The starting design is a 65-residue minibinder that lays one of its strands alongside a strand of its target, prefoldin subunit beta from Methanocorpusculaceae.

Target: MTAPQQAAGIPPQIQQQLGMFQQIQQQLQQVSSQKMQYEMTLRETKRALEEIEAAADDSVIYSAIGSILIQKQKAAVKAELEEKVDSLELRIGSLDKQEKAMTTKAAQLQKQIQEAISGGVPAAQ

Starting design: GIRLAAREGPLTVEVKVTDEDTGRSETKVPPKAEFPAVLERALAERGVNVRVAFAAGVLILTPRN

A model of the two together, with the target as the first chain:
């Protein structure tokens, strides 16, 4: 059985662990992508705050909503952007915790699968 | 005067600059990174000297000098 071990089917327990690993990797990709998008938005929001703080008193400020530019007061836009920063930071923190937990779980599954394969399958090429 | 309309897309900003005195307008669709500079040049060509900043859906026009 040693020589034809490569043709043997995958045991059901290992097949289940592979399915779980693949599911976690898909979910991890989604969480990481969403976190990256929020981080990009956060950087843009902070840059907008910097521009508003540096803006002269005679600057004209618009919010671009679809194809409509709506003129707004500096104080109102600043308050809105500050609230958005706080919200984004909370969401990023939550996603970061999820990402780390899922990364740890994926590493545990990968190790379990590797150990099971090494015990019954020749080394991979 | 000058009238502005802008619509932010995923990768570009569509901006329309209208000269109210002549009724002529020009539409440009630059990439987001180029949008502030493109708008500054379009306004400067029409006698309006401003610094343009754009981030997080906020457009800031600051008079130069």
């Amino acid at each position: 059985m040693t020589a034809p071990q490569q043709a043997a089917g995958i045991p059901p327990q290992i097949q289940q662990q592979l399915g779980m690993f693949q599911q976690i990797q898909q979910q991890l990709q989604q969480v990481s992508s969403q976190k990256m998008q929020y981080e990009m938005t956060l950087r843009e929001t902070k840059r907008a705050l910097e521009e508003i703080e540096a803006a002269a008193d005679d600057s004209v400020i618009y919010s671009a909503i679809g194809s409509i530019l709506i003129q707004k007061q500096k104080a109102a836009v600043k308050a809105e952007l500050e609230e958005k920063v706080d919200s984004l930071e909370l969401r990023i923190g939550s996603l970061d915790k999820q990402e780390k937990a899922m990364t740890t779980k994926a590493a545990q599954l990968q190790k379990q699968i590797q150990e099971a394969i090494s015990g019954g399958v020749p080394a991979a090429q | 005067g000058i009238r502005l309309a802008a619509r932010e897309g995923p990768l570009t900003v569509e901006v329309k600059v209208t000269d109210e005195d002549t009724g002529r307008s020009e539409t440009k669709v630059p990439p987001k990174a180029e949008f502030p500079a493109v708008l500054e040049r379009a306004l400067a060509e029409r006698g309006v000297n401003v610094r343009v900043a754009f981030a997080a859906g906020v457009l800031i026009l600051t008079p130069r000098n």

Binder residues G57, L59 and L61 form backbone hydrogen bonds with target A64, Y62 and V60. Between them, binder V58 and I60 face the target's helices, while binder A6 and R7 meet the target around G66 to L69. All structures and binding effects here are computed by a model, not measured. Each round makes substitutions in the incumbent, the best design so far.

What does A6→P/A56→E do, given that A6 rests on target L69 and A56 grazes target E44, T45 and A48?

Result: Predicted affinity decreases, and the starting design stays. The model cannot place the variant reliably. Proline may disrupt the binder's first strand, or glutamate may be repelled by target E44.

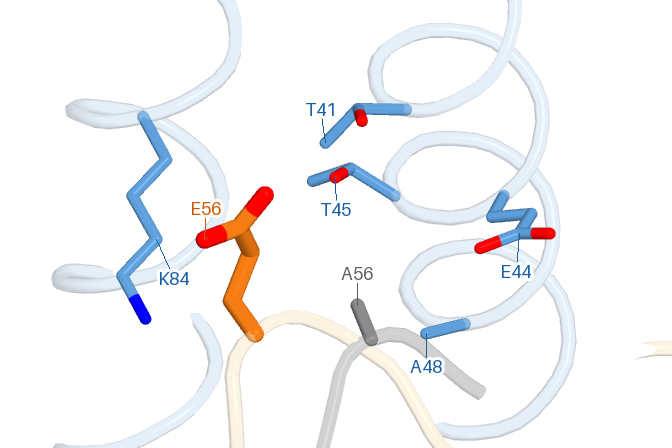
A56→E near target E44, T45 and A48, with the old side chain gray, the new one orange and target residues blue. In every panel, a dashed line is a polar contact in that particular model; the text follows the consensus of the predictions, so the two can differ.

R7 lies against target G66 and S67, and loop residue G57 bonds to the backbone of target A64. How does R7→E/G57→K fare?

Result: It is a better predicted binder and becomes the incumbent. E7 touches target S67, and K57 keeps the backbone bond. These contacts do not explain the gain, and neither substitution can claim it alone.

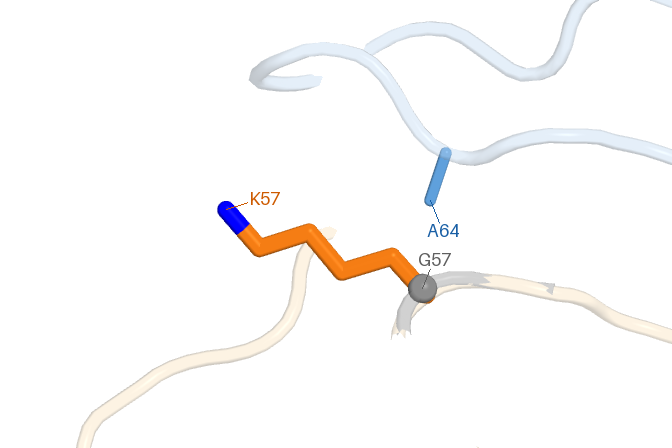
G57→K beside target A64.

Neither R24, in the binder's third strand, nor P36, in its helix, steadily touches the target. What follows from R24→E/P36→N?

Result: Computed binding goes up, and both substitutions are carried forward. Neither new residue makes steady contact, but binder A6 gains a backbone hydrogen bond with target S67. The benefit may be indirect, perhaps through a more regular helix or a changed surface charge.

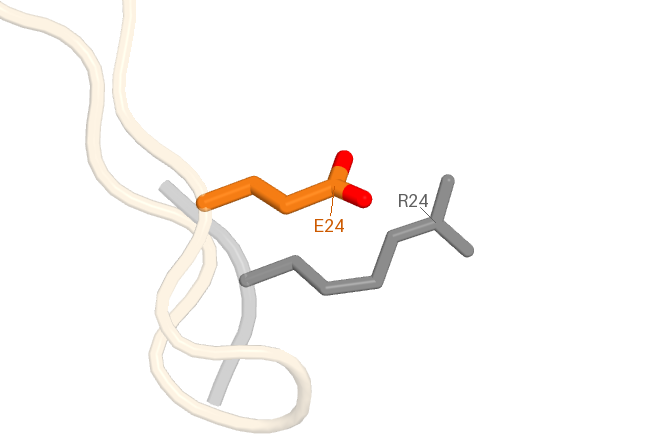
R24→E, with no target residue near enough to draw.

What about G9→S/K57→G, which alters a loop glycine with no lasting target contact and restores glycine at the position bonded to target A64?

Result: The variant underperforms in silico and is dropped. S9 stays off the interface and G57 keeps the bond, so the contacts offer no explanation. Either loop may prefer its previous residue.

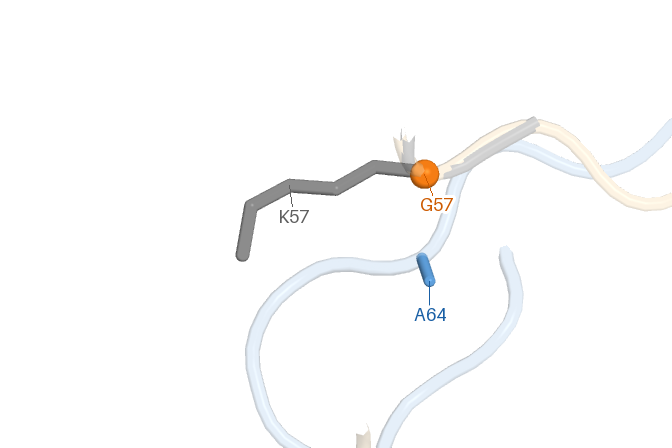
K57→G beside target A64.

In the incumbent, F54 only brushes target A64, while L61 bonds to the backbone of target V60 and leans on target Y62. How does F54→K/L61→T compare?

Result: It is a far poorer predicted binder, and no dependable bound arrangement emerges. Both substitutions replace hydrophobic side chains with more polar ones, which may weaken packing along the paired strands.

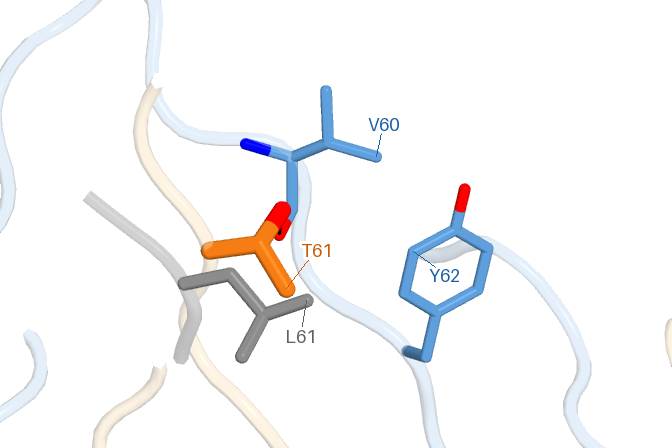
L61→T with target V60 and Y62.

Binder I60 nestles among target E51, I52 and I61, and F54 skims target A64. What happens with F54→I/I60→L?

Result: Predicted affinity decreases sharply. L60 touches target A55 in place of I52, and binder A6 loses its bond to target S67. New contacts do not compensate: a backbone hydrogen bond from I54 to target R47, binder L11 against target A64, and a salt bridge from binder K32 to target E44. Side-chain shape probably matters at one or both substituted positions.

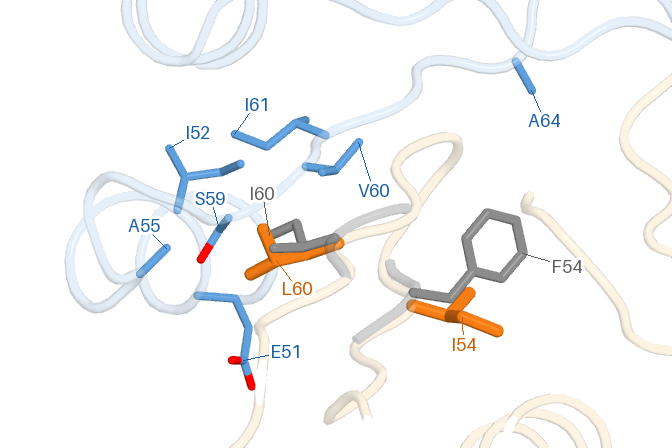
I60→L and F54→I with target E51, I52, A55, I61 and A64.

Does K16→R, at a second-strand position without steady target contact, change the prediction?

Result: Computed binding is about the same, so the incumbent stays. R16 also makes no steady contact, though binder L59 now reaches target L69. Exchanging one positive residue for another away from the interface plausibly matters little.

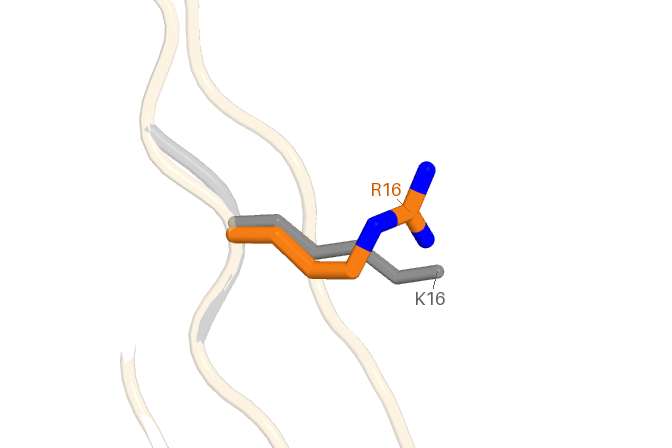
K16→R, with no target residue close enough to show.

A53 sits against target E51, and V58 against target V77 and L81. What is the effect of A53→D/V58→S?

Result: By the model, the variant is much less likely to bind, and its placement is uncertain. Aspartate would put a negative charge beside target E51, and serine would offer a hydroxyl to a hydrophobic patch. Either could be responsible.

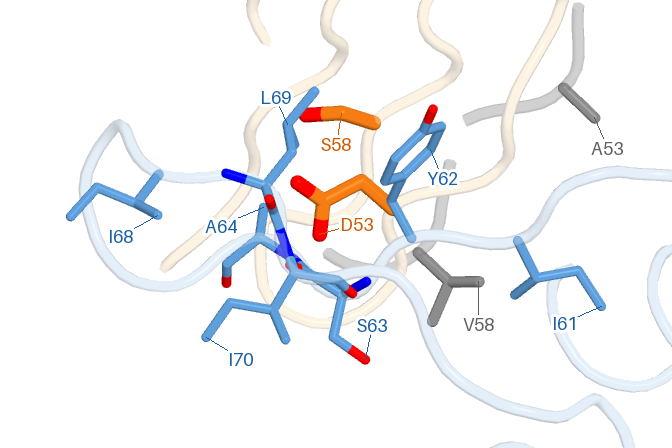
V58→S and A53→D, laid onto the incumbent's pose, with target I61 to A64 and I68 to I70.

P63 ends the binder's pairing strand, resting against target D58. How does P63→K fare?

Result: Computed binding goes down steeply. Despite their opposite charges, K63 hardly reaches target D58, and the bond between binder A6 and target S67 disappears. Proline's rigid ring may supply a fit that flexible lysine cannot.

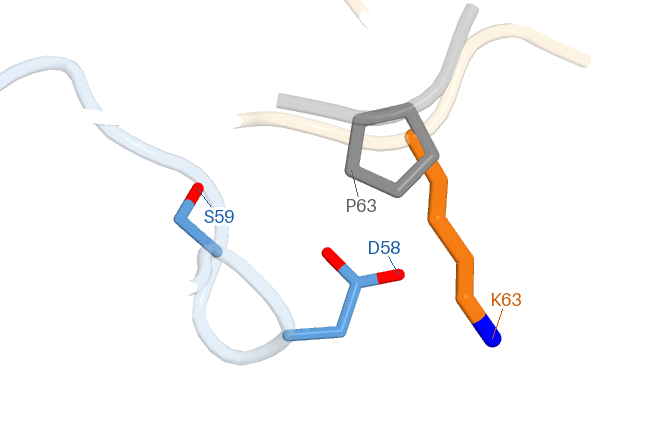
P63→K near target D58 and S59.

What does E7→M do at a position that touches target S67?

Result: Predicted affinity is essentially unchanged, and E7 stays. Methionine keeps the contact, suggesting that a negative charge is not required here. Binder A6 again loses its bond to target S67, so that loss need not be costly in itself.

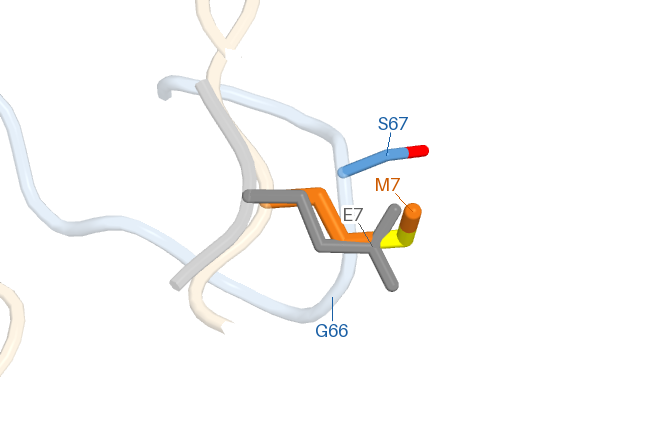
E7→M with target G66 and S67.

F54 makes only glancing contact with target A64. What follows from F54→W?

Result: The variant outperforms the incumbent in silico and replaces it. W54 settles against target A64, and binder E7 gains contact with target G66. The larger ring probably fills space that phenylalanine leaves open, which the lysine and isoleucine tried earlier would be ill shaped to do.

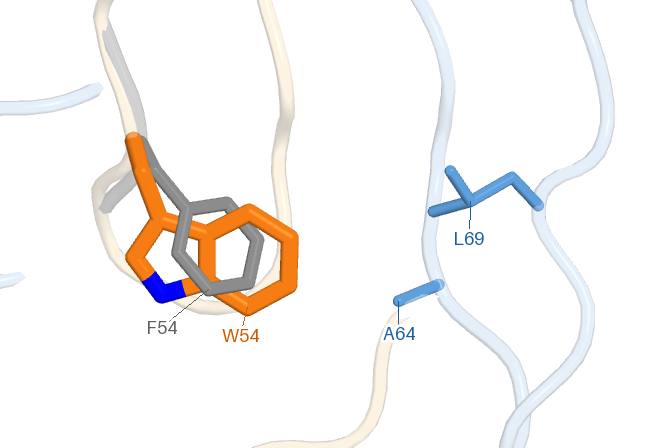
F54→W with target A64 and L69.

L59 meets target Y62 through both backbone and side chain, and P63 touches target D58. How does L59→V/P63→V compare?

Result: It is a much poorer predicted binder, with no reliable position on the target. Valine may be too short at 59 to cover the tyrosine, and at 63 it lacks proline's backbone constraint. This round cannot separate the two.

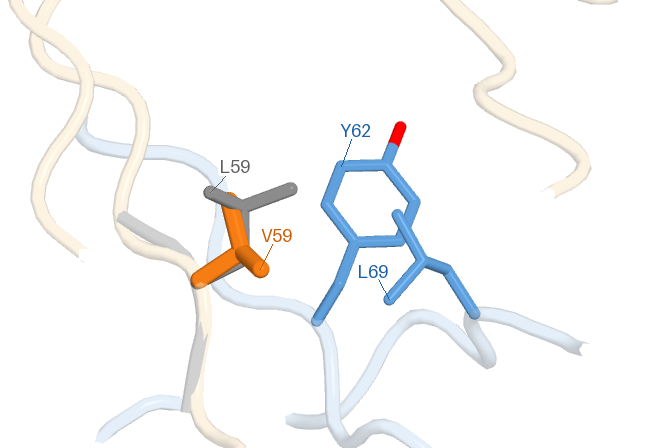
L59→V with target Y62 and L69.

What happens with W54→F/T62→S, where W54 lies against target A64 and T62 hydrogen-bonds to target S59?

Result: Predicted affinity decreases greatly, and the model no longer settles on a complex. The previous incumbent docked with F54 and differs from this variant only at 62, which implicates the serine. It retains a hydroxyl, so threonine's methyl group may help hold the strand or orient the bond.

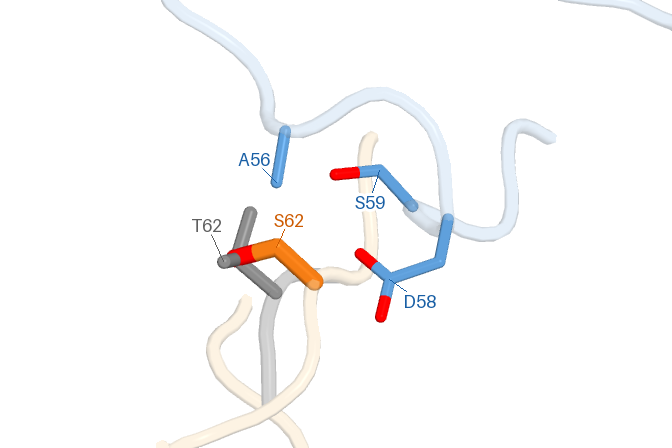
T62→S near target A56, D58 and S59.

A6 bonds to the backbone of target S67 and touches target L69, while E7 contacts target G66 and S67. What does A6→L/E7→P do?

Result: The variant underperforms by a wide margin in silico. L6 keeps both interactions and adds packing against target S67, but P7 retains only a faint contact with target G66. Proline may distort the strand, although leucine's bulk could also contribute.

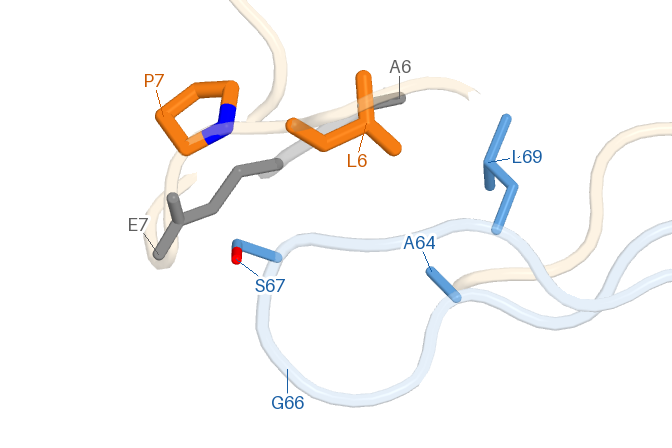
A6→L and E7→P with target A64, G66, S67 and L69.

K57 pairs with target A64 through its backbone. How does K57→V fare?

Result: Computed binding goes down markedly. The backbone bond survives, so the contacts do not account for the drop. Valine branches close to the backbone and may strain a loop conformation that lysine and glycine can both adopt.

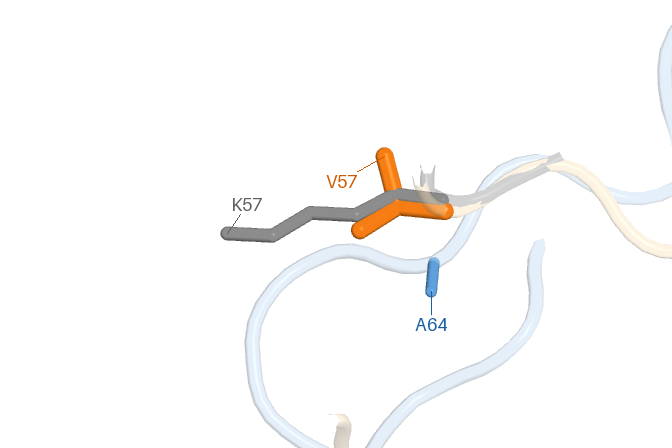
K57→V beside target A64.

Binder R51 forms a salt bridge with target E51, and L59 bonds to and leans on target Y62. What is the effect of R51→K/L59→Q?

Result: The model finds this variant far less likely to bind and cannot dock it with confidence. Lysine keeps the charge but lacks arginine's reach, while glutamine brings a polar amide to a hydrophobic contact. Either or both may be at fault.

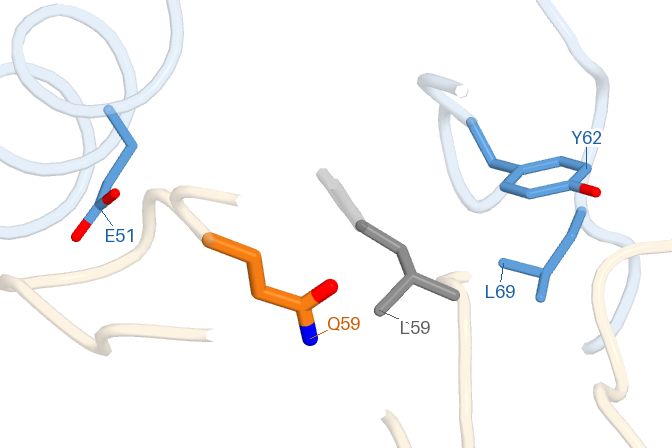
L59→Q, laid onto the incumbent's pose, with target E51, Y62 and L69.

What if L59→F alone replaces the leucine lying against target Y62?

Result: Predicted affinity decreases substantially, and no trustworthy complex emerges. Phenylalanine is hydrophobic too, so its rigid ring probably fits the space poorly. A need for leucine's particular shape would also agree with the valine and glutamine rounds.

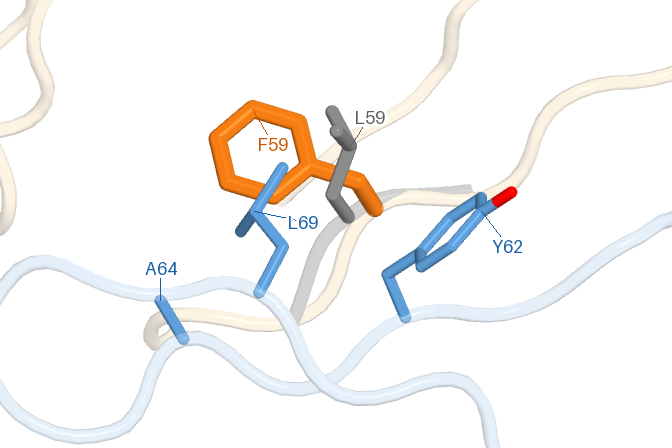
L59→F with target Y62, A64 and L69.

L61 also leans on target Y62, while its backbone bonds to target V60. How does L61→F compare?

Result: It is a poorer predicted binder. F61 keeps both interactions, but binder L59 shifts its side-chain contact from target Y62 to L69, and binder E7 loses target G66. The ring may crowd its neighbor off the tyrosine.

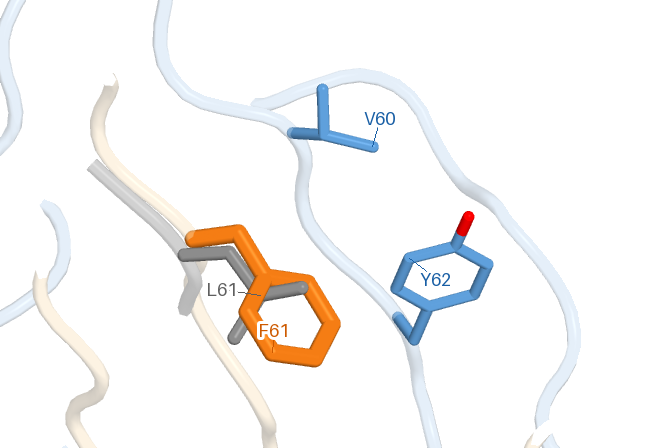
L61→F with target V60 and Y62.

A6 engages target S67 and L69, and binder A55 rests on target R47 and A48. What follows from A6→D/A55→V?

Result: Computed binding goes down sharply. D6 has no lasting target contact, although binder L4 now touches target L69 and V55 adds target E51 to its partners. Aspartate may be unwelcome beside a leucine, or valine may be too bulky against the helix.

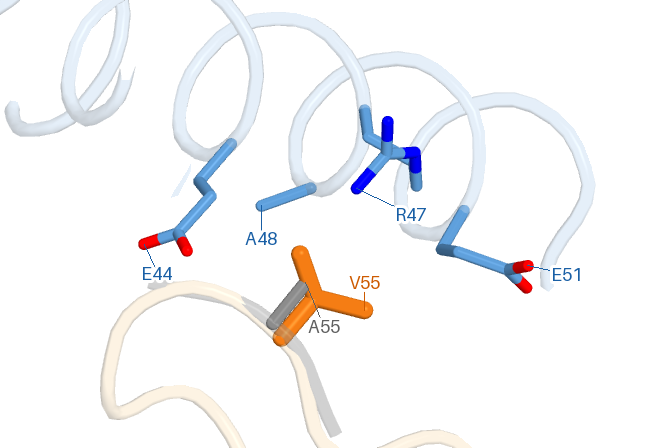
A55→V with target E44, R47, A48 and E51.

The best design overall is the incumbent from the F54→W round. It carries R7→E/R24→E/P36→N/F54→W/G57→K and is a far better predicted binder than the start, with a confidently modelled interface.

Final design: GIRLAAEEGPLTVEVKVTDEDTGESETKVPPKAEFNAVLERALAERGVNVRVAWAAKVLILTPRN

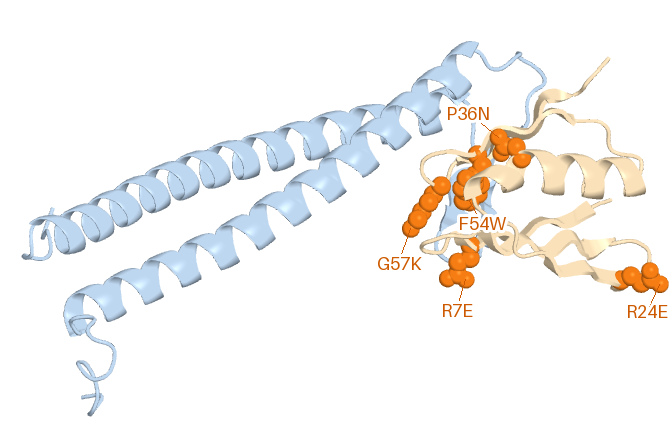
The final complex, with the target pale blue, the binder pale orange and side chains that differ from the start as orange spheres.

Against this target, the predictions favor a binder whose backbone at 57, 59 and 61 pairs with target A64, Y62 and V60. The clearest side-chain preferences are leucine over phenylalanine at 59 and 61 beside target Y62, tryptophan at 54 against target A64, lysine over valine at 57, threonine at 62 for target S59, and proline at 63 against target D58.

The favored design also keeps hydrophobic V58 and I60 toward the target's helices, small alanines at 6, 53 and 55, and R51 for the salt bridge to target E51, though these positions are tested only in paired substitutions. Binder position 7 accepts glutamate or methionine, and E24 with N36 appears to help from outside the interface. The predictions argue against prolines within the first strand, polar groups at hydrophobic contacts, and assuming that a similar side chain will serve equally well along the pairing strand.